Editing a nanobody against a DUF1934 domain-containing protein

The target is a DUF1934 domain-containing protein from Tissierellia bacterium.

Target sequence: MKSKVLIHMETVFDKNGEFEDRMVFFTEGEMEKCAGAYCYHYDESALYPSSEELVGMLEIGDGYVTRSVSGMESYVMHFREHHRDRVVLDSDYGPLKLTLLTEKIDSNLVEGLGKVKLTYQVIFAQTNKMMNEITITIEGQKQ

Starting nanobody, numbered sequentially along its chain: QVQLQESGGGLVQAGGSLRLSCAASGNIFLTLVMGWYRQAPGKEREFVAAISYEGGTKYADSVKGRFTISRDNAKNTVYLQMNSLKPEDTAVYYCASGNKRYWGQGTQVTVSS

Structure prediction before any mutation:
Amino acid sequence: MKSKVLIHMETVFDKNGEFEDRMVFFTEGEMEKCAGAYCYHYDESALYPSSEELVGMLEIGDGYVTRSVSGMESYVMHFREHHRDRVVLDSDYGPLKLTLLTEKIDSNLVEGLGKVKLTYQVIFAQTNKMMNEITITIEGQKQ
Amino acid sequence: QVQLQESGGGLVQAGGSLRLSCAASGNIFLTLVMGWYRQAPGKEREFVAAISYEGGTKYADSVKGRFTISRDNAKNTVYLQMNSLKPEDTAVYYCASGNKRYWGQGTQVTVSS
């Protein structure tokens, strides 16, 4: 059974660093329970000013978050505390390689609603590092 | 945040060359892909070329073989070498981040016949 939700994501890039930046994303989505986790689908292209269609997916389970994007660009990010994930962003501009190291997941969900905070390092171009933080807030919507 | 500053535009005769530069400052992650776009009067902005931090490139068909995009990662600066210029290349050229959230103010390129 799918439920309508409101999804708010705030990403802080380079948290507490010299070039800290923020990106806020707010959209409607659908939530369903899947195999001991909650799965969410939404239109990722609301984040971009272009007309490209990108589908966003979240899976939030016990101790992990998986974020996927598909469309003109595709990637999957796996978050689990102390887990190192190698991500390849495929695009028309060639692949970009990132390593994600999850520092902490603070999850406070009741029946798939509430707040999840992810803190993780992004390692890119071999030696560059930055600390990112995503706060995901999921609110129910009446059907 | 990212700030982008273009330079190198100007007036040139057909068949000539120009080199554009785009200096980026700010969060390096947001500039891992950088691109050039152009807009002629009365037309929509169009893609010209893009380059990734690792050197992968893409070109619009109309500029392949004539334009070369490159970057200096130490300076976080992207270049567009434009050769065999045609009057149809006349436009304001814009530098943009890969996510297209950050744009320079543009530099005019005018190619006379």

All structures and binding outcomes described here come from a model, and none has been measured.

The first design makes the edit R101K in the binder's CDR3, and predicted affinity falls. The arginine lies against target M23, whereas the lysine version cannot be placed reliably. Lysine keeps the charge but lacks the flat guanidinium group, so charge alone seems insufficient in this setting. The starting sequence remains the running best.

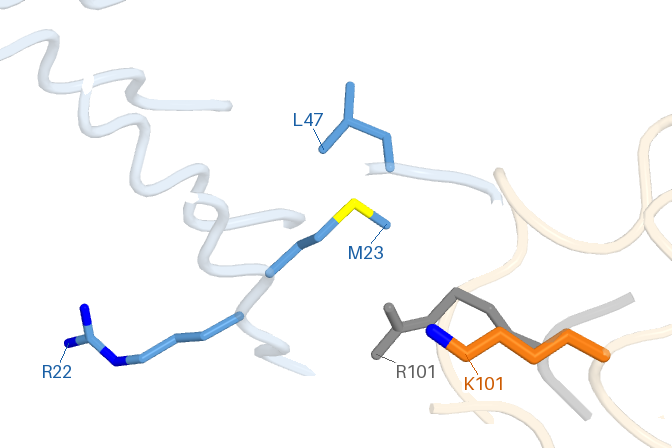
R101K beside target R22, M23 and L47, with the old side chain gray, the new one orange and target residues blue. Here and below, any dashes link polar atoms that lie close in one sampled model; the discussion ignores those that don't recur across predictions.

With S52T in CDR2, predicted affinity rises. The serine only grazes target Y93 and L96, while threonine settles against Y93, plausibly because its extra methyl group suits the aromatic ring. Elsewhere, binder I28 and Y37 gain contacts with target F19 and D92, respectively. Binder Q1 loses its backbone hydrogen bond to target D21, and binder Y53 leaves target A125. This design becomes the running best.

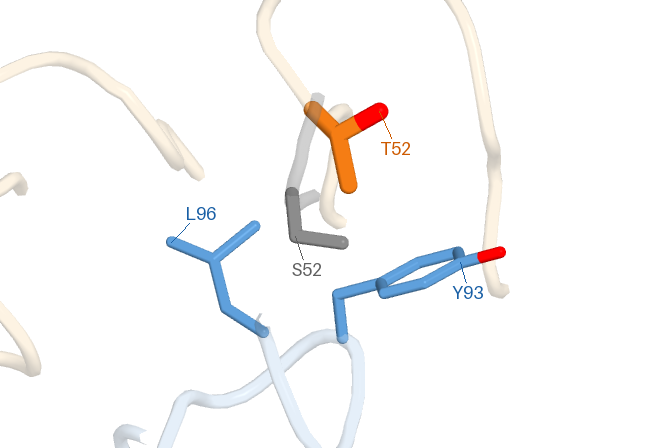
S52T with target Y93 and L96.

Adding A50N+K100R makes the nanobody far less likely to bind, by the model. In the running best, A50 in CDR2 sits against target D92 and Y93, and K100 in CDR3 forms a salt bridge with that aspartate. The variant has no dependable structure. Asparagine may crowd a snug site, or arginine may alter the charge pairing, but the effects cannot be separated. Both edits are dropped.

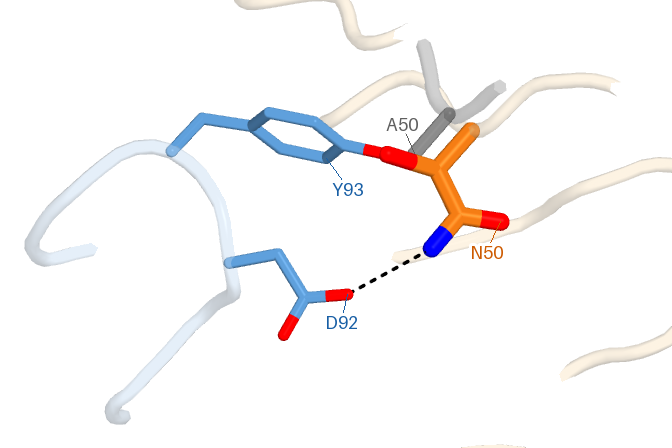
A50N with target D92 and Y93.

F29L+N99R+R101K is predicted to destabilize the complex severely. Beforehand, F29 in CDR1 nestles among the hydrophobic target residues F13, L98, V122 and M130. In CDR3, N99 brushes target E73 and D90 through D92, and binder R101 now rests on target Y48. The model finds no convincing arrangement for the variant, and this design alone cannot show which edit is responsible. The running best still carries only S52T.

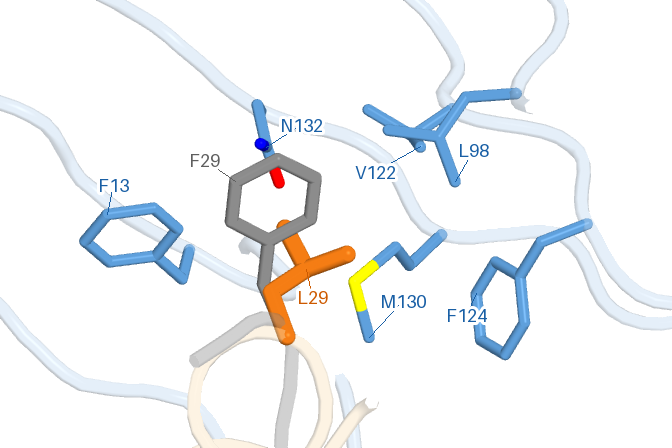
F29L among target F13, L98, V122, F124 and M130.

Predicted affinity falls steeply with N27S+V33S, both in CDR1. Binder N27 lies against target F13 and D21, and binder V33 against target S91, Y93 and L96. The new contacts are uncertain. Serine is smaller than either residue and more polar than valine, so lost packing is a reasonable guess. Neither edit is kept.

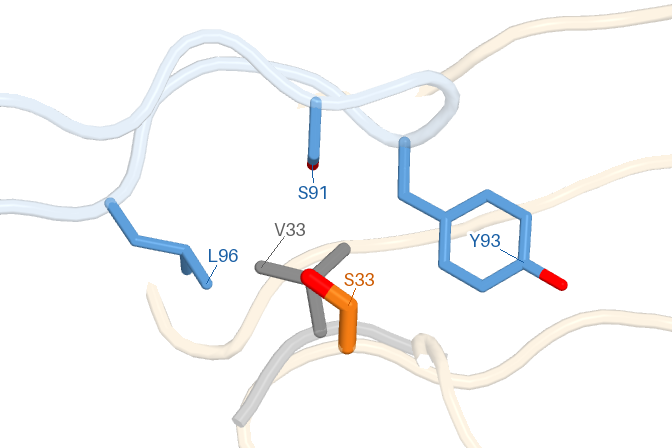
V33S with target S91, Y93 and L96.

The next design, F29L+R101K, is predicted to stabilize the complex. Leucine stays on the target's hydrophobic patch, keeping V122 and M130 and exchanging F13 and L98 for F124. Lysine retains the contact with target Y48 and adds a salt bridge to target E73. That pairing may help, although R101K alone was unfavorable in the starting sequence, so neither edit can take sole credit. The earlier F29L+N99R+R101K design differs from this one only by N99R, which identifies that edit as harmful in this background. The running best is now F29L+S52T+R101K.

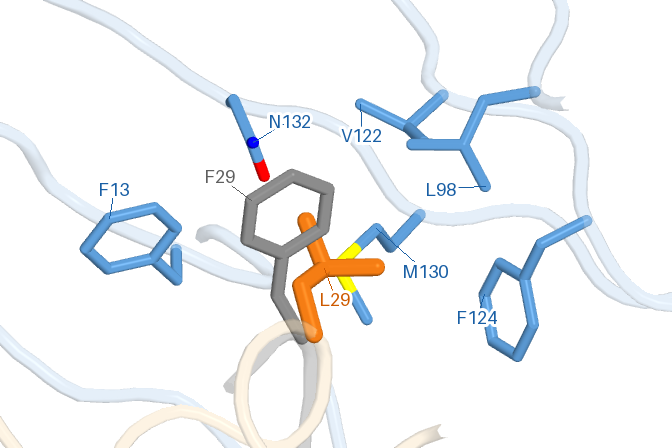
F29L with target F13, L98, V122, F124, M130 and N132.

I28P in CDR1 leaves the nanobody much less likely to bind, by the model. Isoleucine contacts target F19 and M130, and the proline version has no trustworthy placement. Proline offers less hydrophobic reach, restricts the backbone and removes an amide hydrogen, so it may disturb both packing and loop shape. Isoleucine stays.

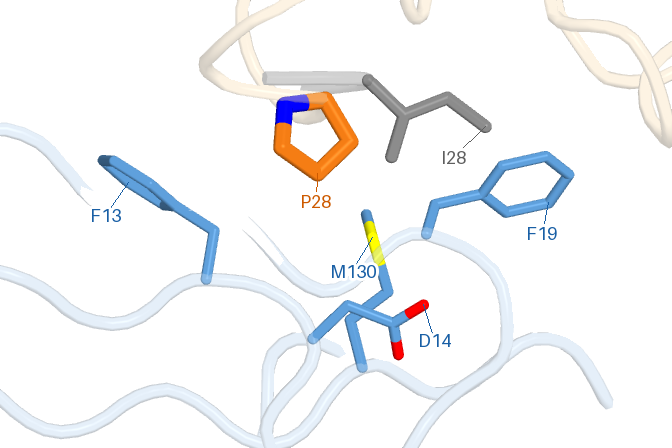
I28P near target F13, D14, F19 and M130.

With L32R+V33T+T52Y, predicted affinity falls sharply. Binder L32 rests on target F124, binder V33 on target S91, Y93 and L96, and binder T52 on target Y93. The edits bring charge, polarity and bulk, respectively, to this largely nonpolar surface. Any of these could be costly, and the model gives no reliable complex to inspect. The running best is unchanged.

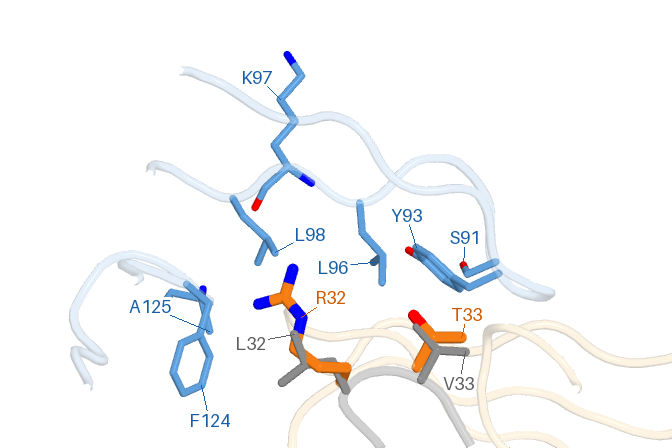
L32R+V33T laid onto the earlier design's pose, near target Y93, L96, L98 and F124.

Y102R in CDR3 is predicted to destabilize the complex greatly. The tyrosine lies against target Y48 and P49, whose rings are good partners for an aromatic side chain. The arginine variant cannot be positioned with confidence, perhaps because a flexible, charged chain replaces that ring packing poorly. The edit is discarded.

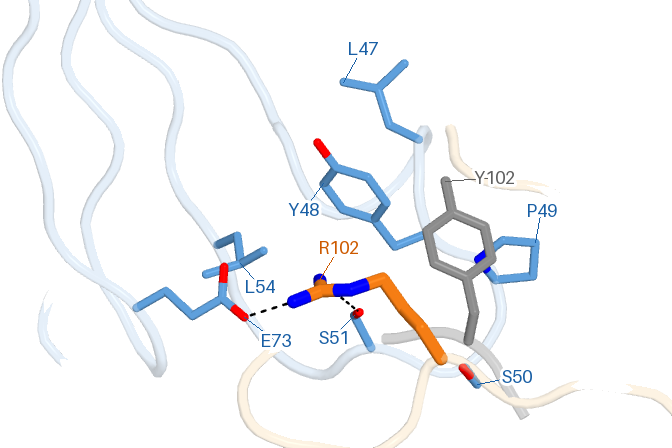
Y102R near target L47, Y48, P49 and E73.

N27L+N99R+K100T brings a large fall in predicted affinity. In the running best, binder N27 touches target F13 and makes a backbone hydrogen bond to target D21. Binder N99 hydrogen-bonds to target E73 and lies along target D90 and S91, while binder K100 only skims target S50 and D92. With no credible structure for the variant, the contacts do not explain the loss. None of these edits goes forward.

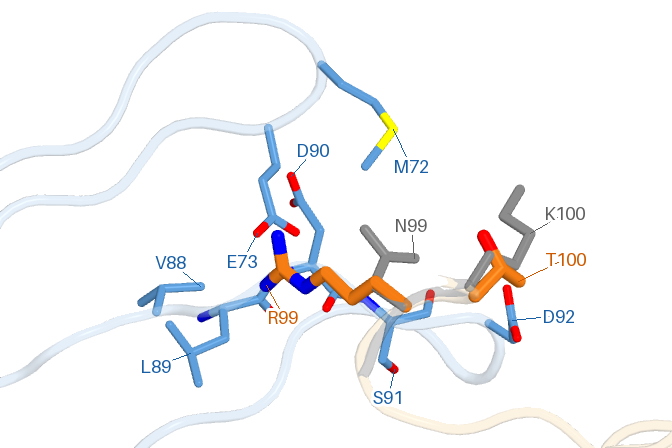
N99R+K100T laid onto the earlier design's pose, near target E73, D90, S91 and D92.

By the model, Y53F+G56D+Y102W is far less likely to bind. In CDR2, F53 keeps target F124 but loses target A125, and binder D56 meets target Y93, which glycine scarcely reached. Binder W102 contacts target Y48 and P49 as tyrosine did. These modest changes do not account for so large a drop. An added negative charge in the vicinity of target D92 is one possible cause, and tryptophan's bulk is another. The running best stands.

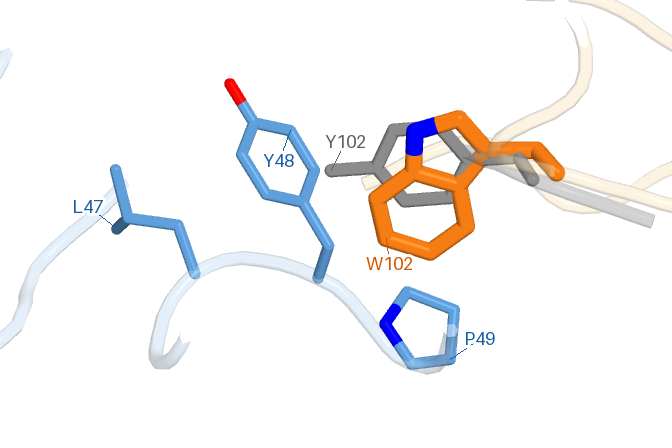
Y102W with target L47, Y48 and P49.

For L29M+K101L, predicted affinity falls a long way. Methionine keeps leucine's partners and adds target F13. Binder L101 keeps target Y48, reaches target L54 and forms a backbone-to-backbone hydrogen bond with target S50, but the salt bridge to target E73 disappears. Framework residues Y37 and F47 gain contact with target Y93, while the hydrogen bonds from binder N27 to target D21 and binder Y37 to target D92 are lost. The extra packing may not repay the lost polar interactions. Both edits are set aside.

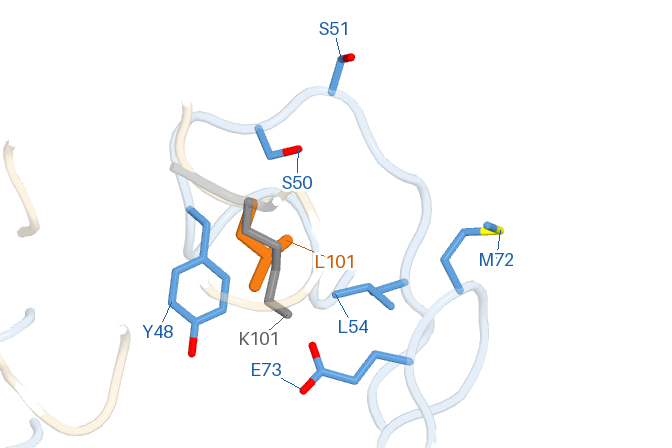
K101L near target Y48, S50, L54 and E73.

T57A+N99I is predicted to destabilize the complex. Binder position 57 hardly reaches target Y93 with either side chain. Isoleucine at 99 finds target L96 but gives up the hydrogen bond to target E73 and the contacts with target D90 and S91. Among other shifts, binder G98 gains a backbone hydrogen bond with target D92, while binder L29 and K101 lose target F124 and Y48, respectively. Removing a polar partner from E73 may contribute, though neither edit is isolated. The running best holds.

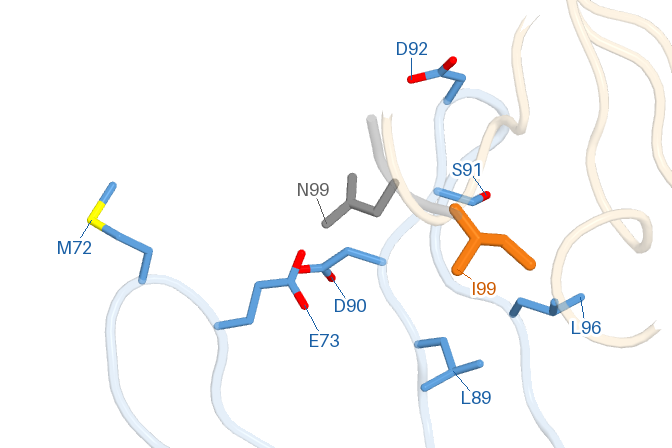
N99I near target E73, D90, S91 and L96.

With G26L+G56S+N99R, predicted affinity rises, and the design becomes the running best. Binder L26, like glycine, only grazes target D21, while binder S56 now rests on target Y93. Binder R99 forms a salt bridge with target E73, hydrogen-bonds to the backbone of target D90 and lies along target L89, S91 and L96. Its long chain and charged tip appear well matched to this mixed surface. Yet the design differs from the unfavorable F29L+N99R+R101K design only by G26L+G56S. One or both glycine replacements therefore seem to let the arginine be accommodated, possibly by changing loop shape.

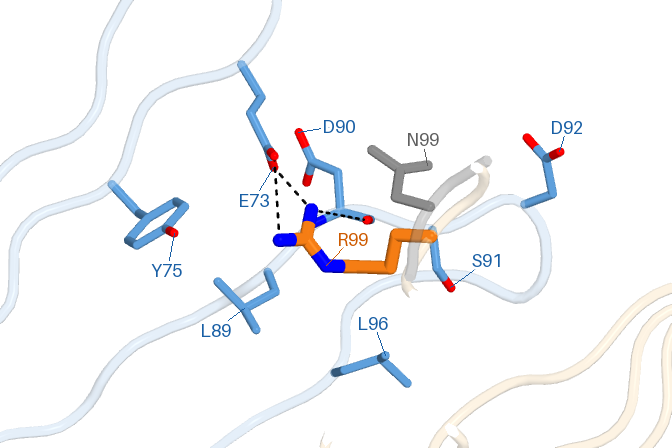
N99R with target E73, L89, D90, S91 and L96.

L29I+R99Y+Y102R makes binding far less likely, by the model. Binder L29 sits among target F13, V122, F124 and M130, where isoleucine's different branching may fit poorly. Tyrosine at 99 cannot form the salt bridge to target E73, and Y102R, already damaging alone, removes the ring beside target Y48 and P49. These remain inferences because the variant has no reliable placement. The edits are not kept.

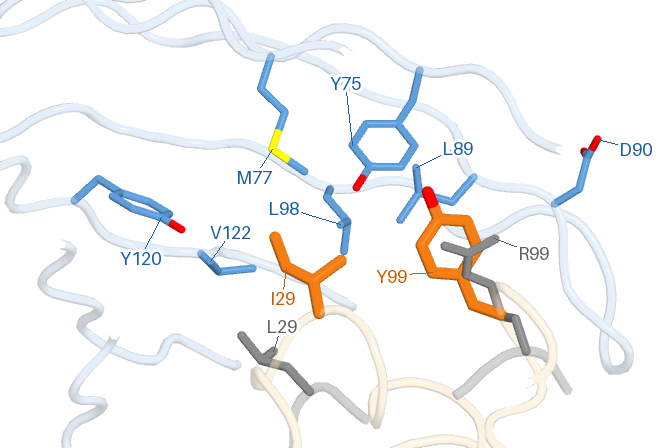
R99Y+L29I near target Y75, L89, D90, L98 and V122.

The best design overall carries G26L+F29L+S52T+G56S+N99R+R101K. Its predicted affinity is far above that of the start, and its interface is modelled with confidence.

Final sequence: QVQLQESGGGLVQAGGSLRLSCAASLNILLTLVMGWYRQAPGKEREFVAAITYEGSTKYADSVKGRFTISRDNAKNTVYLQMNSLKPEDTAVYYCASGRKKYWGQGTQVTVSS

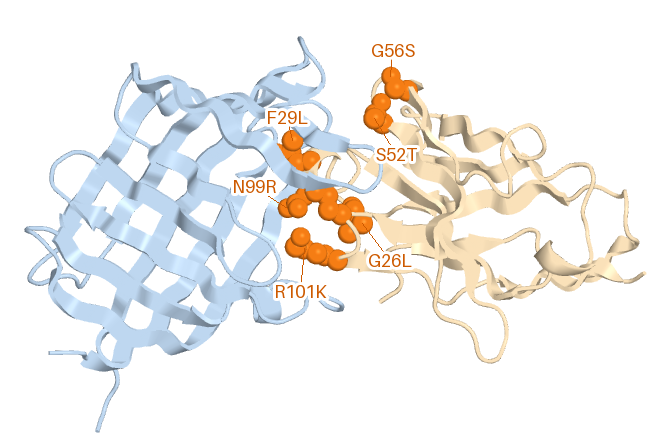
The whole final complex, with the target pale blue, the binder pale orange and side chains that differ from the start as orange spheres.

The predictions favor hydrophobic CDR1 side chains, with binder I28, L29 and L32 covering the target patch of F13, F19, V122, F124 and M130, and binder V33 on target L96. Around target Y93 they favor compact CDR2 residues, namely A50, T52 and S56, of which only threonine is supported by a single edit. Neighboring target D92 takes polar contacts from binder Y37, K58 and K100. In CDR3, the preferred arrangement pairs positively charged R99 and K101 with target E73 and keeps binder Y102 against target Y48 and P49.

The predictions argue most directly against proline at binder position 28 and arginine at 102. Combined edits also caution against polar or charged residues at 32 and 33, bulk at 50 and 52, and purely hydrophobic residues at 99 and 101. They favor K101 only in a design that also has L29 and T52, and R99 only alongside L26 and S56, so these side chains are best carried over together with their companions.